A minibinder for a bacteriophage CI repressor domain

The starting design is an 84-residue helical minibinder that lays its third helix against the target, a bacteriophage CI repressor helix-turn-helix domain-containing protein from Pseudomonadota. All structures and binding outcomes here come from prediction, and none has been measured.

Target: MKPNQISLPLEVRPEEVMRKQSLGSAIELCAELGGYALDKTLQQELEVDKAQFSRWQSGTEGIVWPKFVRLMELCGNDAPLLWMLHQRGYDLHSIRRRETETERENRLLREENAALRRVLSGAATA

Starting design: SKEVAQEFRDELGDLLEEFKEFSKSNDLDDEEVKEEIEEYAEEFMELIEEYKSSDDPEEKGELFPRILLLLFQLQSFIRSAKEQ

Computed backbone of the complex, before any changes:
């Protein structure tokens, strides 16, 4: 699945994350959900070779924060972050991203449009 | 947030003690490993101080996952060193 396709959900199911036993396996899940499993395109975008990426997945080398952020951006999901939060006792079903100002405005506009449609539908029925 | 920062400090302390006891029990004298752990610990403490001193929820939200990543990496590094 490529990041430029919007027809598929980008959210990670909590159950998939909770099954992972390590940060490295959550990094592997992140790449898989982003459509990059075994894909050197992701490695090229992250500016790492196969060996280093493999060491991140096995946990024998730590991924640095800038690469960690870039990984999640490229893959379009936060699986490794959610894994860490789960390990700290957070309930993954309660976690949500904050809305951007644009996303909030779009939601409010959709709610306004839905309310208007209900009024118009009620008037047409009457 | 002061409680969260203290929890992180306690976890760091536990990890460093774990490594110190292992090093003493096995007469380990690897300066390169000790320096690397000190670098992780210094960065960890810097992030915790930034977290504690910030009044901006967005800044705290960005720092928290960085602190977590470093914590899990330090833990993994110390545990790997013990297995050698």
């Amino acid at each position: 699945m490529k990041p430029n396709q919007i027809s598929l959900p980008l959210e990670v199911r909590p159950e998939e994350v909770m099954r992972k036993q390590s940060l490295g396996s959550a990094i592997e899940l992140c790449a898989e959900l982003g459509g990059y499993a075994l894909d050197k395109t992701l490695q090229q975008e992250l500016e790492v070779d196969k060996a280093q990426f493999s060491r991140w997945q096995s946990g024998t080398e730590g991924i640095v924060w800038p690469k960690f952020v870039r990984l999640m951006e490229l893959c379009g999901n936060d699986a490794p972050l959610l894994w860490m939060l789960h390990q700290r006792g957070y309930d993954l079903h309660s976690i949500r991203r904050r809305e951007t100002e644009t996303e909030r405005e779009n939601r409010l506009l959709r709610e306004e449009n839905a309310a208007l449609r209900r009024v118009l539908s009620g008037a047409a029925t009457a | 947030s002061k409680e969260v920062a203290q929890e992180f400090r306690d976890e760091l302390g536990d990890l460093l003690e774990e490594f110190k006891e292992f090093s003493k029990s096995n007469d380990l004298d690897d300066e390169e490993v000790k320096e690397e752990i000190e670098e992780y610990a210094e960065e960890f403490m810097e992030l915790i101080e930034e977290y504690k001193s910030s009044d901006d929820p967005e800044e705290k939200g960005e720092l928290f996952p960085r602190i977590l990543l470093l914590l899990f990496q330090l833990q993994s590094f110390i545990r790997s060193a013990k297995e050698q």

Along that helix, the binder's F64 meets target Y90, P65 and R66 rest against target W65, and L68, L69 and F72 cover a largely hydrophobic surface formed by the target's W65, F68, W83, M84, Q87 and R88. Further along, the binder's Q73 and S76 hydrogen-bond to the backbone of a target loop, at I63 and G59. From the binder's N-terminal loop, E11 makes a salt bridge to target R88.

Each step applies several binder mutations to the working design, the best one so far, and only improvements are carried forward.

With G61R, Q73N, S76D and R79N, the binder is predicted to be much tighter than the start. N73, a shorter amide, keeps the hydrogen bond to the backbone of target I63. D76 gives up serine's bond to target G59 but stays against it, and neither R61 nor N79 makes a lasting contact. The binder resettles, bringing L69 against target I63 too. A better seating may be the reason, though no single mutation can be credited. This becomes the working design.

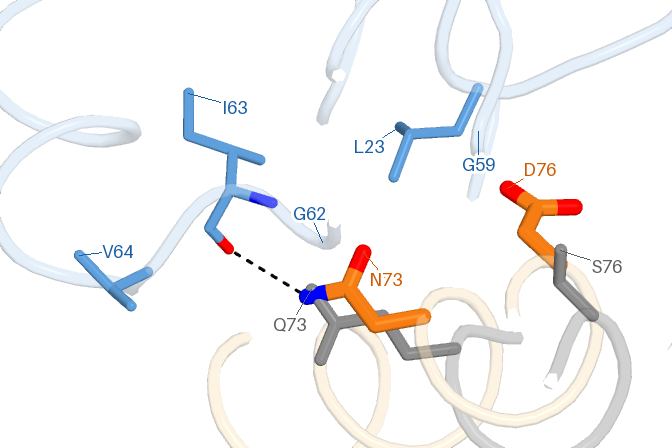
Q73N and S76D, with old side chains in gray, new ones in orange, and target residues including G59, G62 and I63 in blue. These views use one predicted model apiece and draw its polar contacts as dashes; only those that persist from model to model count as bonds in the text.

If the binder takes on R9F, E11Q, L69F and F77Y, its engagement will likely be severely impaired. No reliable complex emerges, so we can only consider what is replaced. R9 hydrogen-bonded to the target backbone at R88, which a phenyl ring cannot do, and glutamine lacks the charge for E11's salt bridge. L69 sat among the target's I63, W65, F68 and M84, while F77 was peripheral.

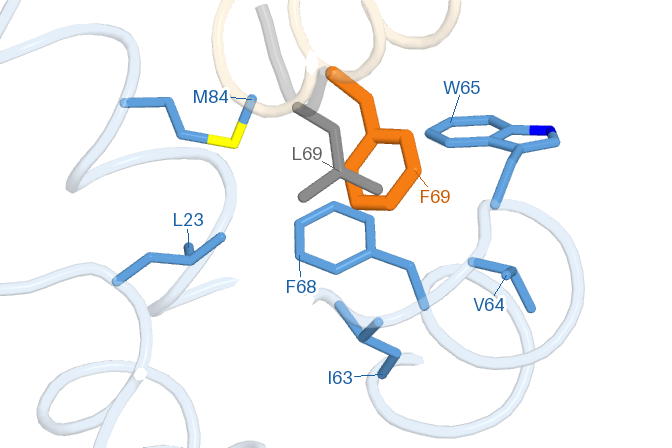
L69F beside target I63, W65, F68 and M84.

Applied to the working design, R66S, L68V, L69F and F72T are predicted to strongly disfavor binding. Again the binder cannot be placed with confidence. Serine, valine and threonine all shorten side chains that reached the target's W65, M84 or W83, so lost hydrophobic coverage is a plausible cause.

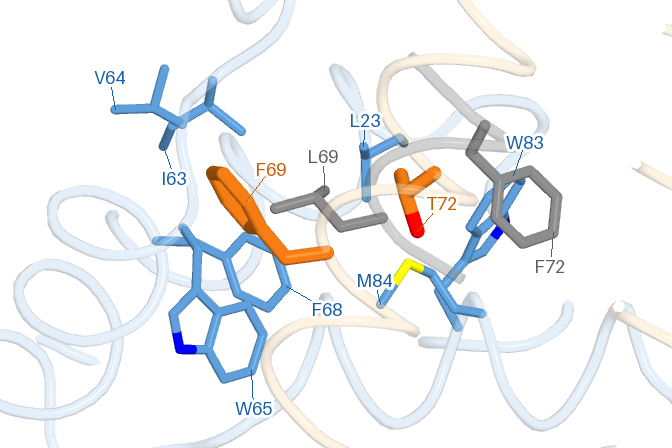
L69F and F72T, overlaid on the earlier pose, near target W65, F68, W83 and M84.

Following V4M, E11M, L15R and Y40K, the modelled complex is much less stable. M11 still lies against target R88 but cannot pair with its charge. The binder moves, and residue 4 trades target L81 for Y90. R15 and K40 lose the faint contacts of their predecessors. Removing an acid and adding a base near target R88 probably makes a poor electrostatic match.

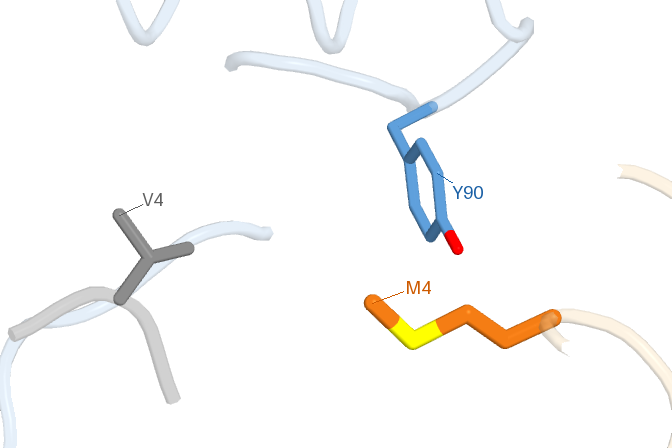
V4M near target Y90, with the old binder overlaid on the new pose.

With E7A, L68V, L69V and F77W, the binder is likely far looser than the working design, and its position is unresolved. E7 and F77 only grazed the target, whereas both leucines lay against target M84. Valine is shorter and less suited to a helix, so it may fail to fill their places.

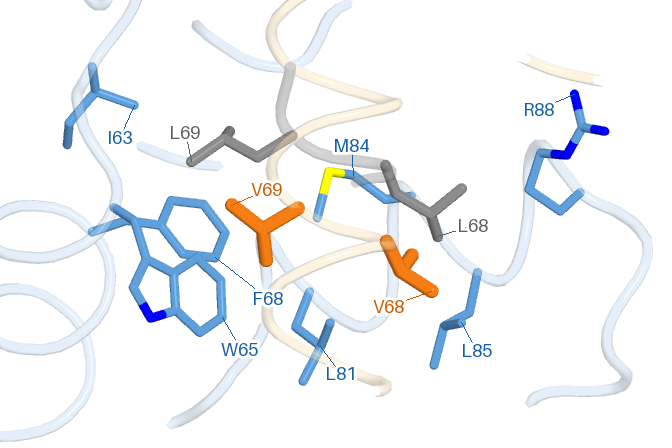
L68V and L69V, overlaid on the earlier pose, near target W65, F68, M84 and R88.

If the binder takes on E3K, E7R, R9S and E11P, its engagement will likely be impaired. None of the new residues holds on to the target. R9's hydrogen bonds to target R88 and Y90 disappear, along with E11's salt bridge. The binder repositions and F72 reaches target R88, apparently too little to make up for the loop's lost grip.

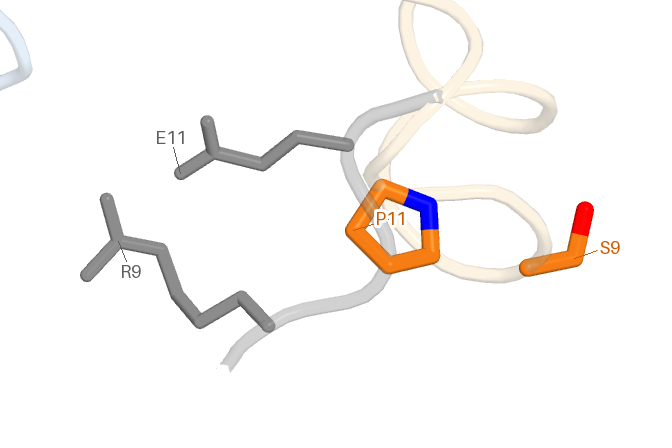
R9S and E11P, with the old binder overlaid on the new pose and no target residue near enough to draw.

Applied to the working design, K2F, E3Y, R9W and L68F are predicted to weigh heavily against binding. The new loop aromatics find no partner, and the hydrogen bonds from K2 to target G76 and from R9 to target R88 and Y90 are gone. In an altered pose, the binder's F68 adds target L85 to M84 and R88, and L69 and F72 also touch more of the target. A broader hydrophobic footprint is evidently not enough.

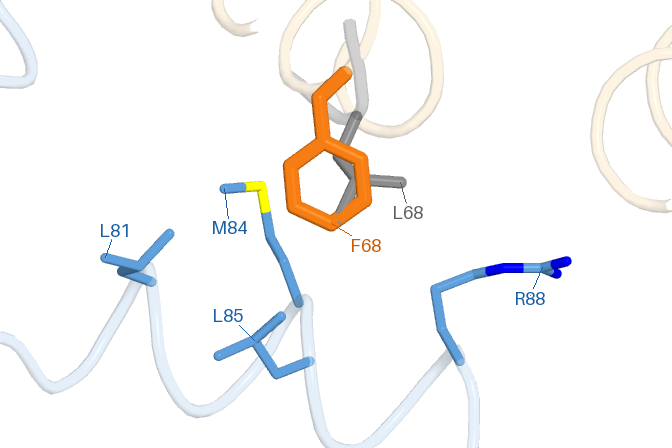
L68F among target L81, M84, L85 and R88.

Following R9Q, R66K, L68F and L69F, the complex is predicted to be far less stable, with no dependable arrangement. Lysine keeps R66's charge but lacks the flat guanidinium that suits a tryptophan such as target W65. Glutamine shortens residue 9, and rigid rings replace both leucines over target M84. The effects cannot be separated.

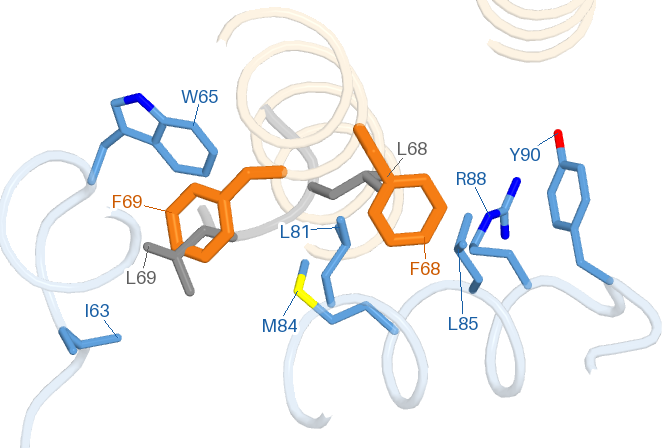
L68F and L69F near target I63, W65, M84 and R88.

With R9F, E11W, R66W and L68E, the binder is likely much looser, and no convincing pose is found. The loop loses both polar links to target R88. E68 might in principle pair with that arginine, but it also puts a charge where leucine covered target M84, which is probably costly.

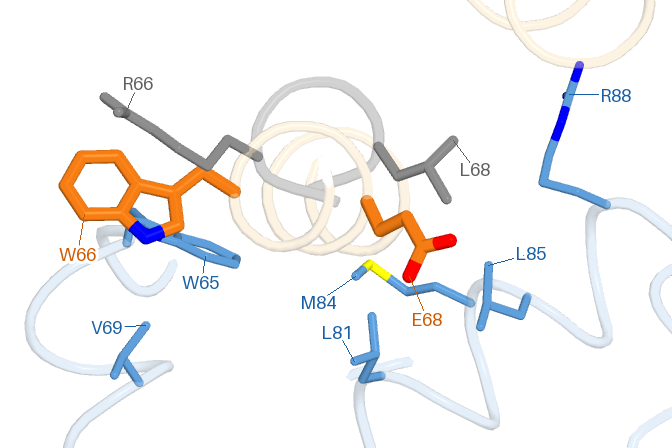
L68E and R66W, overlaid on the earlier pose, near target W65, M84 and R88.

If the binder takes on E3D, D14N, L68F and F77H, its engagement will likely be greatly impaired. D3 stays free, N14 loses a marginal contact with target R88, and the binder's F68 keeps leucine's partners. The helix reseats, with H77 hydrogen-bonding to the backbone of target G59 and D76 moving to that of target L23. These respectable contacts do not explain the drop.

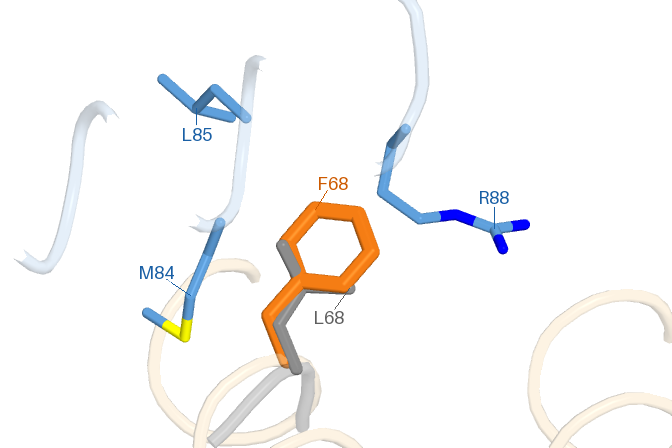
L68F against target M84, L85 and R88.

Applied to the working design, V4E, Q6K, R66Q and S80A are predicted to be about neutral for binding. E4 lets go of target L81, K6 leaves target Y90 and I95, and A80 merely brushes the loop around target T60. Q66 still lies against target W65, while F72 and D76 pick up target L23. The lost contacts seem dispensable or compensated, and the working design stands.

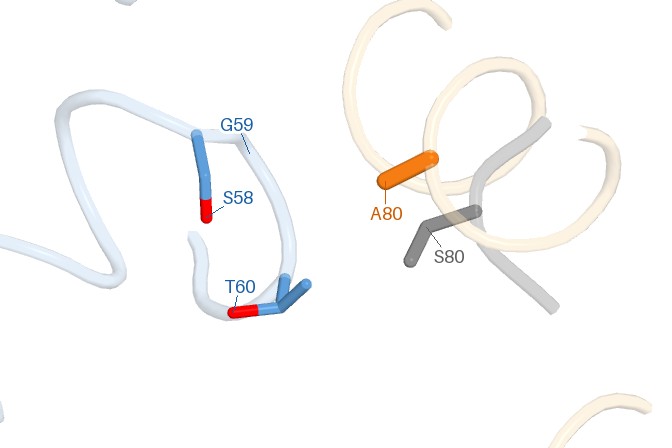
S80A beside target S58, G59 and T60.

Following E62F, R66I, F72M and S80T, the computed complex is much less stable, and its geometry is uncertain. E62, R66 and S80 sat toward the edges, by target W65 and T60. F72 lay centrally against the target's W83, M84 and Q87, and flexible methionine may be a poor substitute for its flat ring.

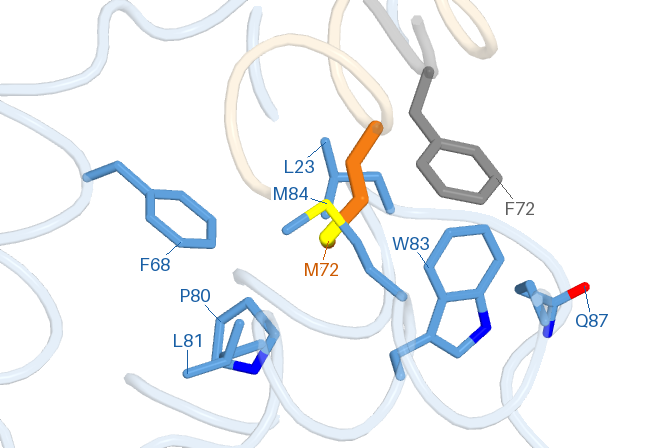
F72M, overlaid on the earlier pose, near target L23, W83, M84 and Q87.

With Q6K, F64A, R66Q and L68F, the binder is likely looser than the working design. K6 and A64 both release target Y90, while Q66 and the binder's F68 keep their partners in a displaced pose. Since Q6K and R66Q were tolerated earlier, suspicion falls on F64A or L68F.

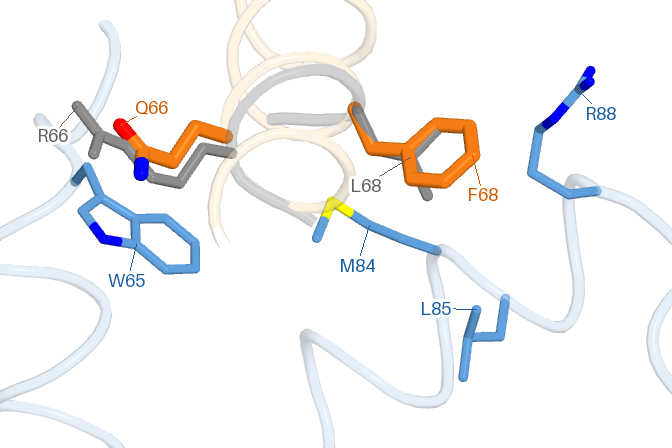
L68F and R66Q near target W65, M84 and R88.

If the binder takes on R9D, D14A, F64W and L68F, its engagement will likely be weakened. D9 makes none of arginine's contacts, A14 drops away from target R88, and W64 fails to hold target Y90 despite its size. The binder's F68 remains against target M84 and R88. Losing the hold around target Y90 may outweigh the contacts F72 and D76 gain at target L23.

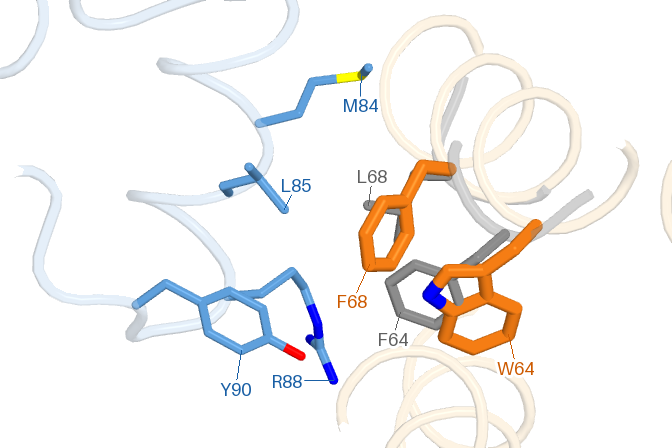
L68F and F64W near target M84, R88 and Y90.

Applied to the working design, S1M, Q6N, R66L and F72Q are predicted to strongly disfavor binding. M1 leaves target E73, N6 leaves target Y90 and I95, and L66 stays against target W65. As the binder shifts, Q72 lies among the target's L23, W83 and M84. A polar amide in that greasy setting is the likeliest liability.

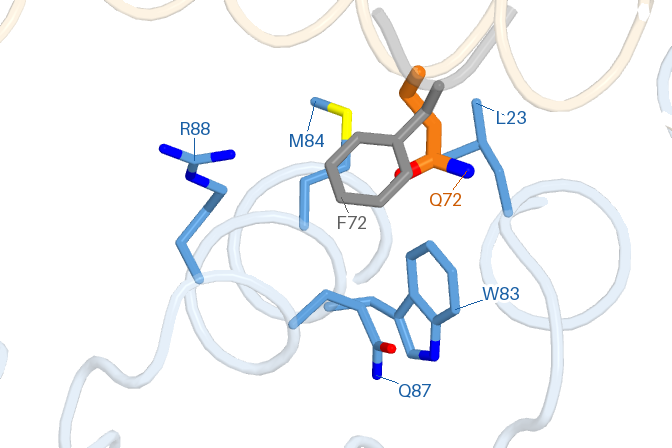
F72Q among target L23, W83, M84 and Q87.

Following Q6K, F64A, L70V and E83N, the complex is predicted to be about equally stable, so nothing is carried forward. Residues 70 and 83 have no lasting contact before or after. K6 and A64 again release target Y90, and the binder slides so that F72 and D76 meet target L23. With F64A tolerated too, L68F becomes the best explanation for the earlier loss with Q6K, F64A and R66Q.

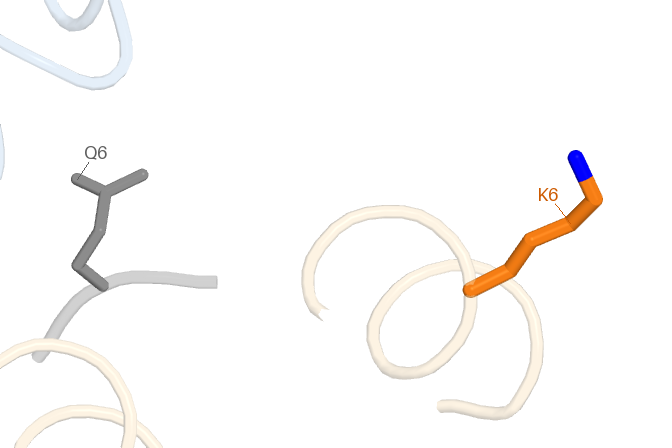
Q6K, with the old binder overlaid on the new pose and no target residue within drawing distance.

With E7K, R66H, L69M and N73R, the binder is likely far looser and has no well-defined placement. N73's compact amide bonded to the backbone of target I63, a geometry that a long, charged arginine may not reproduce. L69's hydrophobic contacts next door are altered at the same time, so the blame remains open.

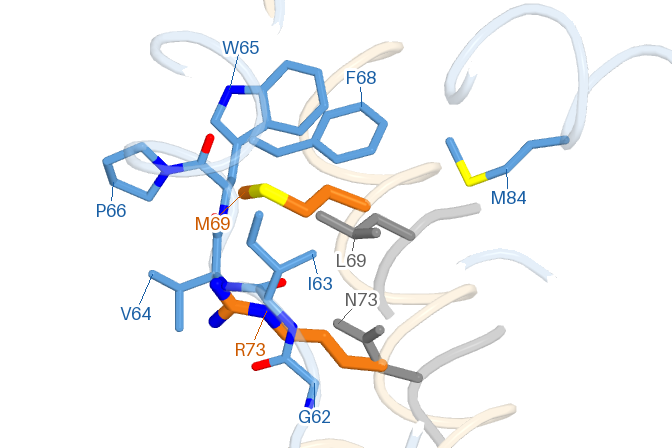
L69M and N73R, overlaid on the earlier pose, near target G62, I63, W65 and F68.

If the binder takes on E3Y, L68M, L69R and F72Y, its engagement will likely be badly impaired. No trustworthy complex forms. Every residue covering target M84 changes, with arginine bringing a charge and tyrosine a hydroxyl to a mostly nonpolar surface. Burying them would presumably be expensive.

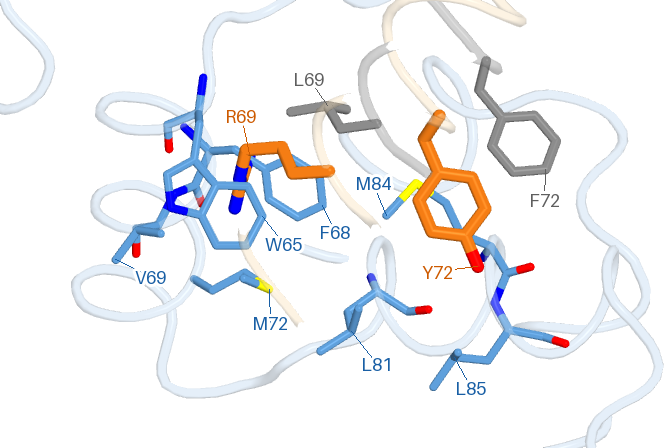
F72Y and L69R, overlaid on the earlier pose, near target W65, F68 and M84.

Applied to the working design, L12M, E49Q, R66Q and L69W are predicted to favor binding. W69 keeps leucine's partners, adds target V64, and hydrogen-bonds to the backbone of target I63. Q66 stays against target W65, while M12 and Q49 make no lasting contact. E3 gains target R98 and F72 gains target L23 and R88, although P65 leaves target W65 and D76 leaves target G59. Tryptophan is the probable contributor, since its indole offers both a broad face and an NH donor that phenylalanine lacks, but it was not tested alone. These mutations are kept.

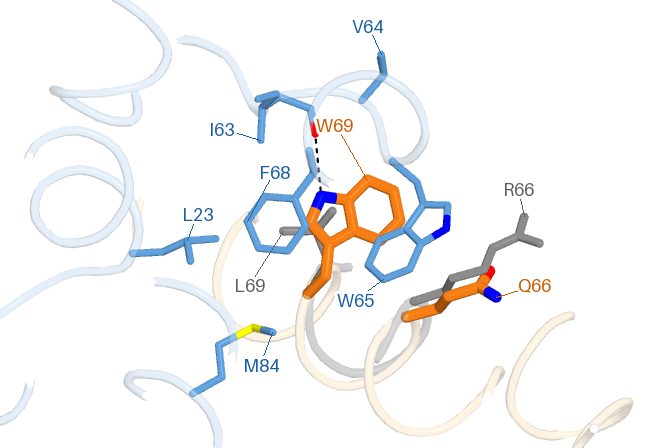
L69W and R66Q near target I63, V64, W65, F68 and M84.

That design is the best of the run, combining G61R, Q73N, S76D and R79N with L12M, E49Q, R66Q and L69W. Its interface is confidently modelled, and its predicted binding is far better than the start's.

Final design: SKEVAQEFRDEMGDLLEEFKEFSKSNDLDDEEVKEEIEEYAEEFMELIQEYKSSDDPEEKRELFPQILWLLFNLQDFINSAKEQ

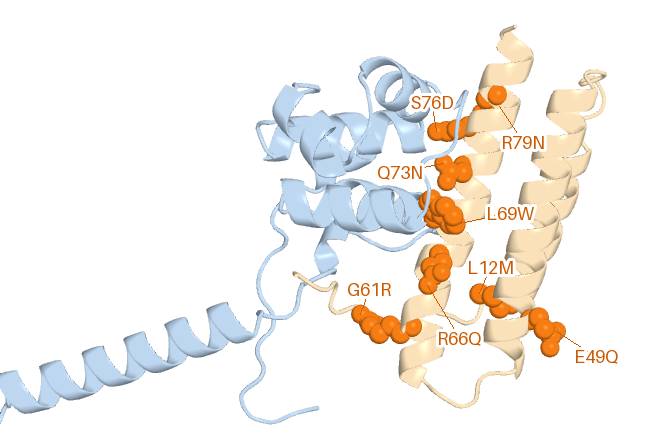
The final complex, with the target in pale blue, the binder in pale orange, and side chains that differ from the start as orange spheres.

Above all, the predictions favor a fitted hydrophobic core around target M84: leucine at binder position 68, tryptophan at 69 and phenylalanine at 72. Size alone is no guide, since every set containing L68F or L69F fared worse. So did those with valine, methionine or a charge at 68 or 69, and every replacement of F72, though always alongside other mutations.

Beside the core, the predictions favor small polar side chains that bond to the target's backbone: N73 to target I63, D76 to target L23 and G24, and S80 to target G59. They also favor keeping the binder's R9 against target R88 and Y90, and acids around target R88, where the binder's E11 and E18 form salt bridges in the final model. Every set replacing R9 or E11 lost ground. The binder's E3 and A5 extend the interface through backbone bonds to target R98 and R96.

Binder positions 4, 6 and 64 look more forgiving, glutamine serves at 66, and alanine is tolerated at 80. What the predictions discourage is burying charge in the core, trimming its side chains, or trading the N-terminal loop's polar links for hydrophobic bulk.